The target is a TfoX N-terminal domain-containing protein from Limisphaerales.

Target sequence: MADGSFSQFVREQLDGLPGIAFRRMFGGEGLYLGETFFGILHRGRLYFKTDAASRPDYEAAGMGPFQPNARQCLPAYREVPAAVLEDAAQLSTWAMRAAQCHPQSKAKRSARRRPRR

Starting nanobody, numbered sequentially along the chain: DVQLVESGGGLVQPGGSLRLSCAYSGSIFNNGQMDWYRQAPGKERELVAGILVIDPGYADSTNYADSVKGRFTISRDSAKNTVYLQMNSLKPEDTAVYYCNARIDNDRVKGNYWGQGTQVTVSS

Modelled complex:
Amino acid sequence: MADGSFSQFVREQLDGLPGIAFRRMFGGEGLYLGETFFGILHRGRLYFKTDAASRPDYEAAGMGPFQPNARQCLPAYREVPAAVLEDAAQLSTWAMRAAQCHPQSKAKRSARRRPRR
Amino acid sequence: DVQLVESGGGLVQPGGSLRLSCAYSGSIFNNGQMDWYRQAPGKERELVAGILVIDPGYADSTNYADSVKGRFTISRDSAKNTVYLQMNSLKPEDTAVYYCNARIDNDRVKGNYWGQGTQVTVSS
């Protein structure tokens, strides 16, 4: 499948998201909601930004990190599962979650510390 | 147009340290491949270290030539538009001209850019 055909498929799947934009980035495209970078189209695959809260859903689906070449790996970006990619409503939900990810979301979701007084 | 200016080279004894800087201009803050290369007299230019920047808020991907792993560290400071190469435990075979390279492909800028080079000499 040509990269152009996959890019068009992804564009059609995400067409309903307000503020969706696709911008050129080395060898592929960057995905934005407004000014927020959240995803990567590269060599016929789609990757979304993750944080500690969202990454387990990708891992449960067996999805690995973005590796643009043999020496580089970006573990914060994970491949979108085919089942999600093929369901536009679910894909849009995952895209919006990716756009809300924060680099400092390292605290465990199930572990909550009491506020200091 | 993107311009790259290297600095921080000089003469240093074996075992010493230097920090090279590559100051860049233009709109390359959000994403790009920044590399350090070196070239000794009569030899081919070789990749030393690279840093791939995709999202300023997330960790960058770095890579190193085997000959410098554990001794050299590449990093960046986006607020200063600068990429660094920290060189520790320097050896005479590290003597070379060091070049900064930027490969950028986005909606605003597309190109392969080189600095003028900075000399590093490790003398015994």

All structures and binding outcomes here are predictions from modelling, with nothing measured.

## Variant 1

How does Y58V/D105M/D107Y compare with the starting template? Binder Y58 lies against target K49, A76 and P103 and hydrogen-bonds to the T50 backbone. In CDR3, D105 contacts target F26 and forms a salt bridge with R24, while D107 touches R23 and bonds to the R24 backbone.

The predicted loss is large, and the model cannot place the binder reliably. Removing an aromatic ring and the acids facing the target's arginines probably weakens separate anchors at once.

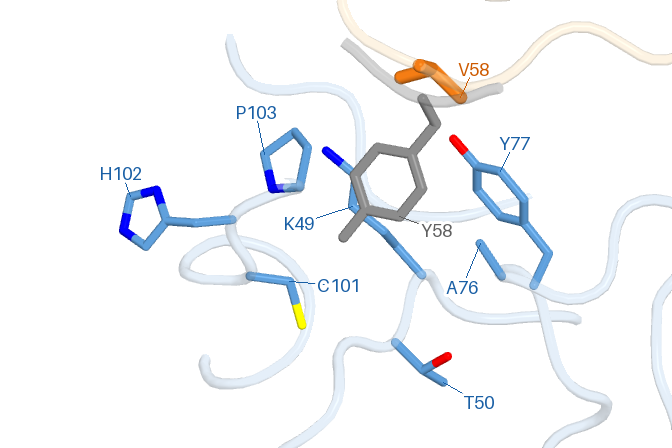
Y58V laid onto the template's pose near target K49, T50, A76 and P103, with the old side chain gray, the new one orange and target residues blue. Only one of the repeated predictions is pictured each time, with dashes for its possible hydrogen bonds; the description keeps to bonds found in a majority of the models.

## Variant 2

What follows from D105E/D107L, which changes only the CDR3 aspartates beside target R23 and R24?

This variant scores far below the template and has no dependable binding geometry. Glutamate keeps the charge but reaches farther, and leucine has no polar side chain. Either change could upset the fit along the target's arginines.

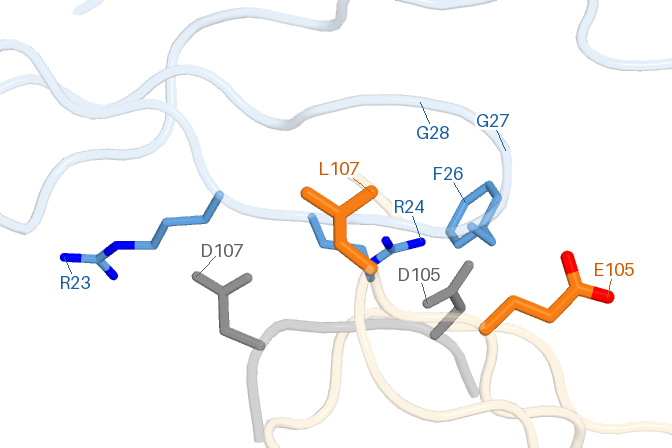
D105E/D107L laid onto the template's pose near target R23, R24 and F26.

## Variant 3

What does I28T/N30R/I54V do? Binder I28 and N30 in CDR1 make no lasting target contact, while I54 in CDR2 rests on target M25, F37 and L74.

The result is a predicted gain, and this becomes the template. V54 meets target F37, L74 and Y77, T28 stays free, and R30 sits near the like-charged target R23. That pairing is an unlikely source of gain, so a better fit for the smaller valine is plausible, though not isolated.

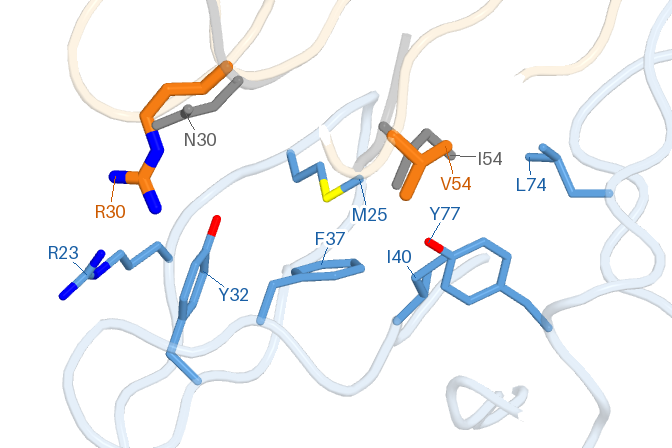
I54V and N30R with target R23, M25, F37, L74 and Y77.

## Variant 4

How does G32L/G50M/D105F fare? Binder G32 grazes target F26, G50 grazes R71, and D105 pairs with R24 while bonding to F26 backbone to backbone.

It is expected to reduce affinity sharply, and its placement is uncertain. Phenylalanine cannot keep the salt bridge, and bulky replacements for the glycines may crowd the loops.

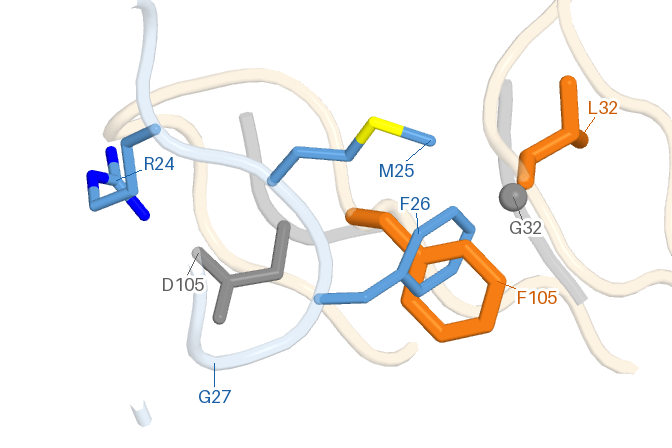
D105F and G32L laid onto the template's pose near target R24 and F26.

## Variant 5

What is the effect of G32P/K110Y? Binder G32 is at the edge of target F26, and K110 in CDR3 lies near the similarly positive target R24.

The pair ranks worse. Neither new residue holds a target contact. Binder Y58 loses target H102, N106 loses its backbone bond to target R24, and R103 leaves the vicinity of target R71. Proline may distort CDR1 enough to outweigh any relief from repulsion.

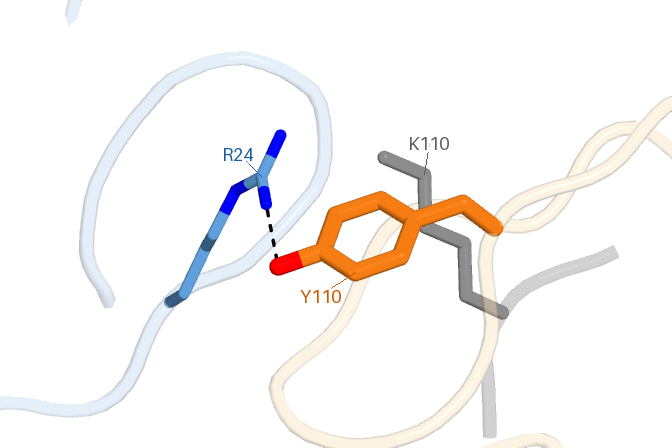
K110Y beside target R24.

## Variant 6

Where does R30P/G32R/L52F rank? Binder R30 is near target R23, G32 brushes F26, and L52 in CDR2 nestles against F26 and Q72.

It falls far below the template in the predictions. P30 makes no contact, R32 leans on target F26, and F52 meets P68, Q72 and L74 but not F26. Binder Y58 also loses target H102. The larger side chains may shift the loops, so fresh contacts need not mean a better fit.

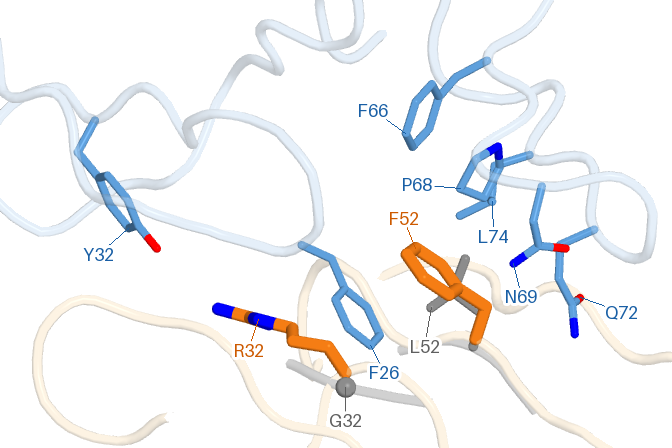
L52F and G32R with target F26, P68, Q72 and L74.

## Variant 7

What happens with Q33D/D35V? Binder Q33 hydrogen-bonds to target Q72, and D35 forms a salt bridge with R71.

The model predicts a large loss and settles on no reliable complex. Aspartate is shorter than glutamine and cannot donate the same hydrogen bond, while valine has no charge. Both links to this polar target loop are probably compromised.

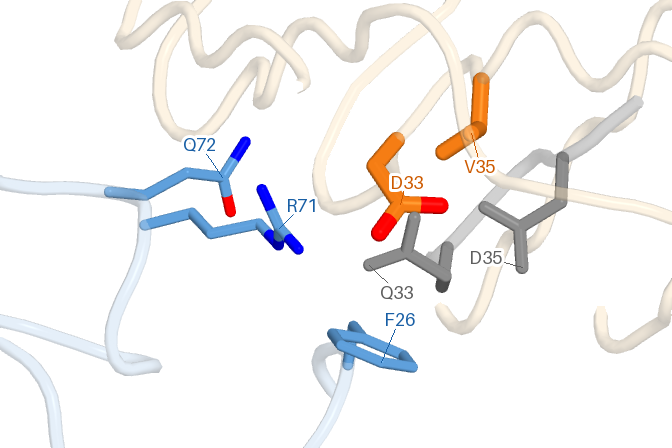
Q33D/D35V near target R71 and Q72.

## Variant 8

How does G32A/I51G/D105A compare? Binder G32 and I51 only skim target F26 and Q72 respectively, while D105 engages R24 and F26.

The combination is computed to be strongly unfavorable, with no trustworthy pose. Alanine removes the charge facing target R24, and glycine at 51 may loosen the base of CDR2.

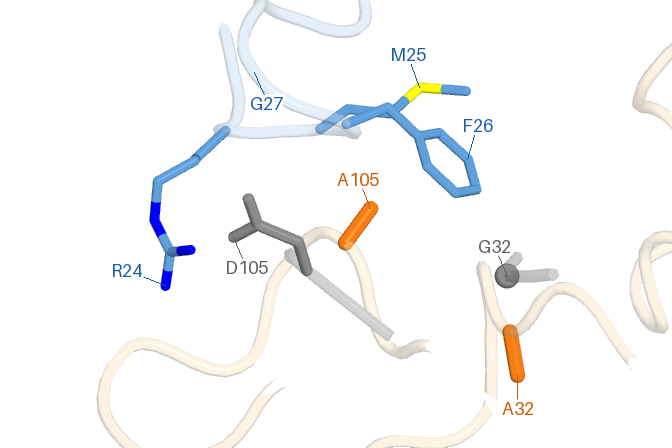
D105A and G32A laid onto the template's pose near target R24 and F26.

## Variant 9

What comes of R30Q/L52H? Binder R30 neighbors target R23, and L52 sits against target F26 and Q72.

It scores far below the template, and the binder's position is unresolved. Glutamine should ease the repulsion, so suspicion falls on the polar histidine beside target F26, although the changes are not separated.

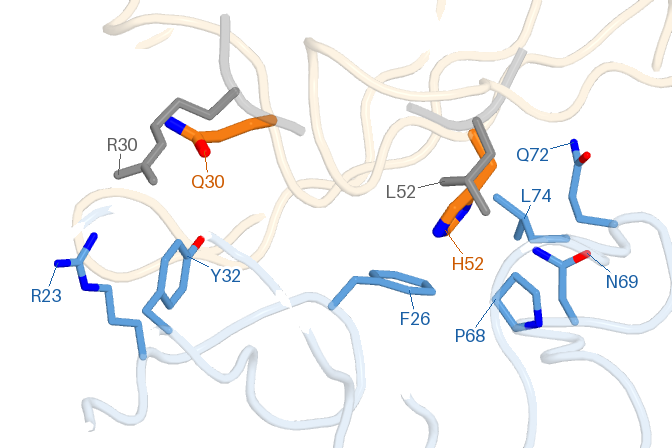
L52H and R30Q near target R23, F26 and Q72.

## Variant 10

What does N31Y/P56L/R103E bring? Binder N31 lightly touches target M25 and Y32, P56 has no stable contact, and R103 is close to the positive target R71.

It brings a predicted loss. Y31 rests on target Y32, E103 rests on target F26, and L56 remains free. The reversed charge yields no salt bridge with R71, but the contacts do not clearly explain the loss.

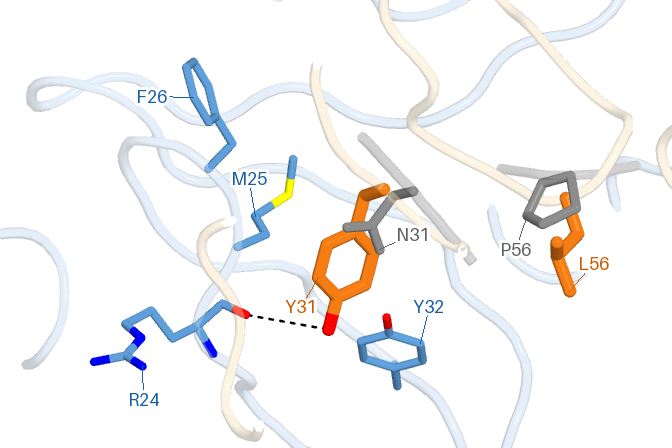
N31Y and P56L, with target M25, F26 and Y32.

## Variant 11

How does V53T/P56L perform, given that neither of these CDR2 residues keeps contact with the target?

It is expected to enhance affinity and becomes the template. The new residues also stay clear of the target, so any benefit is presumably indirect, perhaps through loop shape. P56L also appears in the lower-ranked variant 10, so its effect depends on its companions.

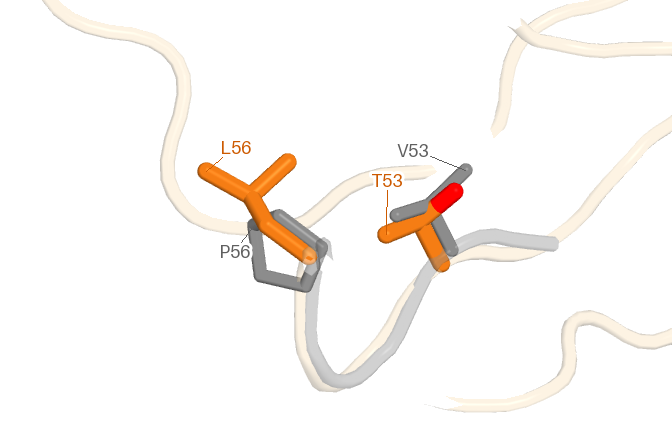
V53T/P56L, with no target residue close enough to draw.

## Variant 12

What is the outcome of N31I/M34K/G57D? Binder N31 brushes target M25 and Y32, M34 makes no steady contact, and G57 grazes target P103.

This set ranks better and is carried forward as the template. I31 and D57 only skim target M25 and P103, and K34 stays free. Elsewhere, binder D55 gains a hydrogen bond to target Y77 and D105 presses against R24, while V54 loses F37 and Y58 loses C101. The gain may come from resettling existing anchors.

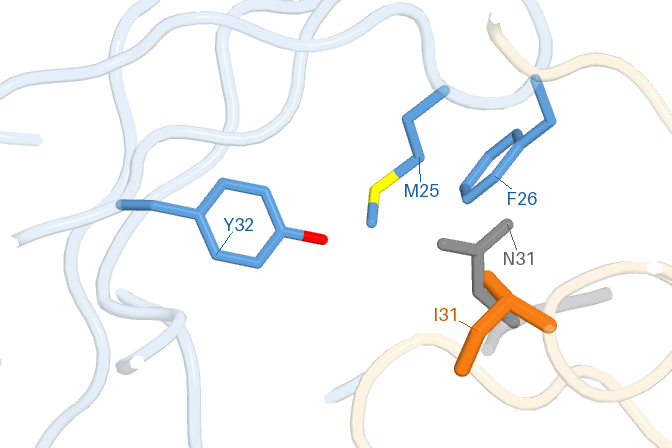
N31I near target M25, F26 and Y32.

## Variant 13

What does D55R/Y58D/D107A do to the prediction? Binder D55 touches target F37, pairs with K49 and hydrogen-bonds to Y77. Y58 contacts target K49, T50, A76, H102 and P103, and D107 lies along R23 and R24.

The predicted loss is large, with no reliable docking. Arginine would put a positive charge against target K49, and the other changes remove a broad ring and an acid. All three could contribute.

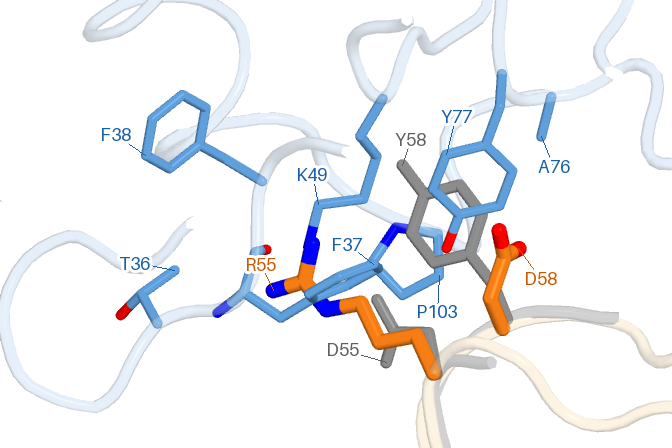
Y58D and D55R laid onto the template's pose near target F37, K49, Y77 and P103.

## Variant 14

Where does D35F/D55T/Y58R land? Binder D35 and D55 form salt bridges with target R71 and K49, and Y58 lies between target K49 and P103.

It ranks far worse, and the modelled arrangement is uncertain. Neither salt bridge can survive, and arginine at 58 probably suits the neighborhood of a target lysine poorly.

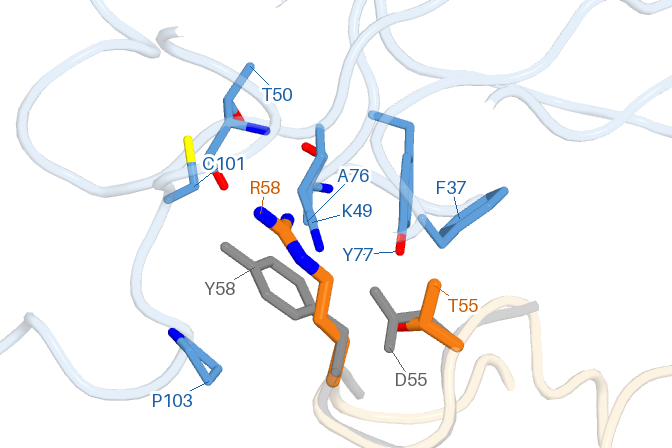
Y58R and D55T laid onto the template's pose near target K49, Y77 and P103.

## Variant 15

What about D35E/L52T? Binder D35 pairs with target R71, and L52 contacts F26 and Q72.

The pair is computed to be very unfavorable. E35 keeps the salt bridge, and T52 touches target F26 and L74 and hydrogen-bonds to Q72. Binder V54 regains target F37, but D55 loses its bond to Y77, S61 its contact with Q72, and N63 its bond to R71. The altered side-chain lengths may pull the surrounding network out of register.

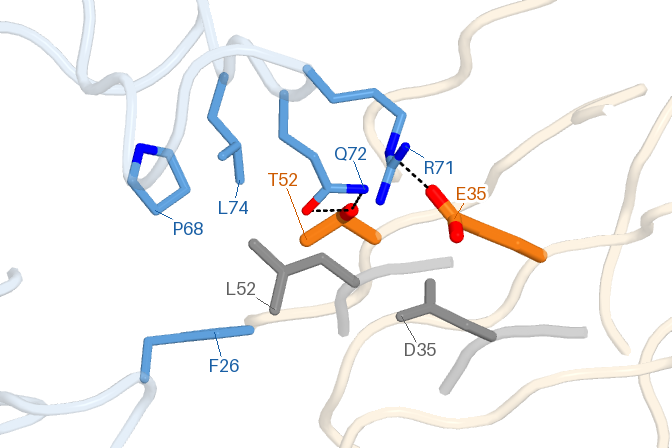
L52T and D35E with target F26, R71, Q72 and L74.

## Variant 16

How does T28I/V54I/D57N compare? Binder T28 is away from the target, V54 lies against target M25, F26, L74 and Y77, and D57 skims P103.

It scores below the template. I28 stays free, while I54 meets target I40, F66, L74 and Y77. N57 touches target P103 and bonds to Q104 backbone to backbone. Binder Y58 gains a bond to the target H102 backbone, but D55 loses Y77. As in variant 3, T28 with V54 ranks higher, which suggests that valine fits this patch better without proving it.

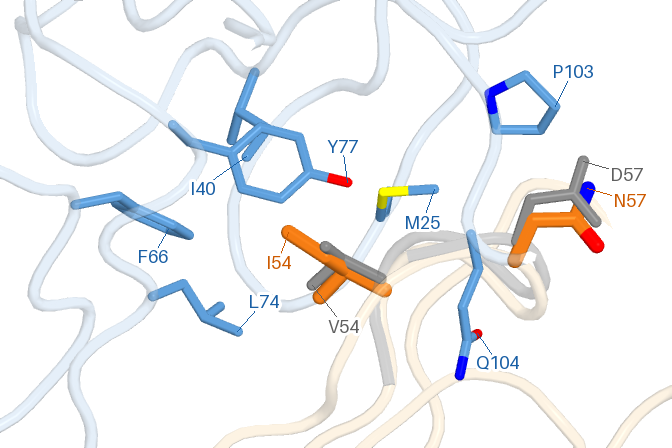
V54I and D57N with target I40, F66, L74, Y77, P103 and Q104.

## Variant 17

What results from V54T/Y58V/D105N? Binder V54 occupies the hydrophobic patch around target L74, and Y58 spans target K49 to P103. D105 pairs with target R24 and bonds to the F26 and G27 backbone.

Affinity is expected to drop steeply, and no dependable pose emerges. Threonine adds polarity to a greasy patch, valine lacks tyrosine's reach, and asparagine lacks aspartate's charge. Their separate costs are unknown.

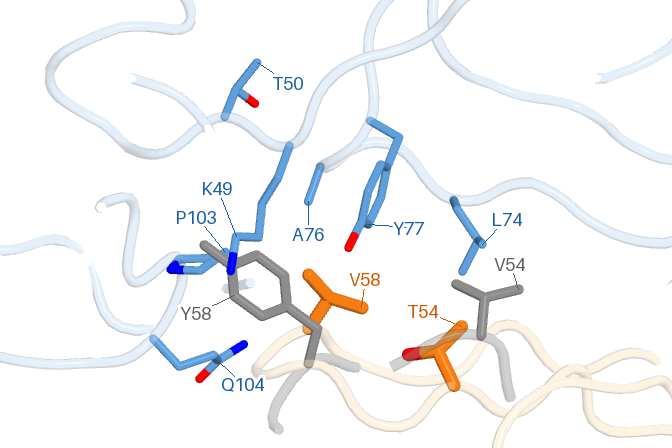
Y58V and V54T laid onto the template's pose near target K49, L74, Y77 and P103.

## What the predictions favor

The best design is variant 12, carrying I28T/N30R/N31I/M34K/V53T/I54V/P56L/G57D. It ranks far better than the start, and its interface is modelled with confidence.

Final sequence: DVQLVESGGGLVQPGGSLRLSCAYSGSTFRIGQKDWYRQAPGKERELVAGILTVDLDYADSTNYADSVKGRFTISRDSAKNTVYLQMNSLKPEDTAVYYCNARIDNDRVKGNYWGQGTQVTVSS

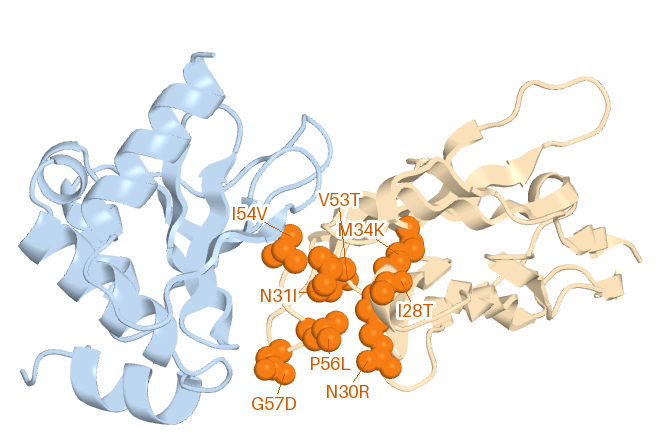
The final complex, with the target pale blue, the binder pale orange and the side chains that differ from the start as orange spheres.

The predictions favor short acidic side chains facing the target's positive residues: binder D35 at R71, D55 at K49, and D105 and D107 along R23 and R24. CDR3 also hydrogen-bonds to the target backbone there. Even the variants that keep the charge with glutamate rank far worse, although every change came with others.

Compact aliphatic residues suit the hydrophobic surface, with binder L52 against target F26 and V54 among M25, F26, L74 and Y77. Position 58 appears to need tyrosine's ring and hydrogen bonding between target K49, T50 and P103. Polar binder residues Q33, S61 and N63 hold the target's R71–C73 loop, with framework L47 resting on R71.

The predicted gains come from sets that keep these anchors and mostly alter peripheral CDR1 and CDR2 positions. The predictions argue against removing the acids, replacing Y58, making position 52 aromatic or polar, or putting a side chain on binder G32.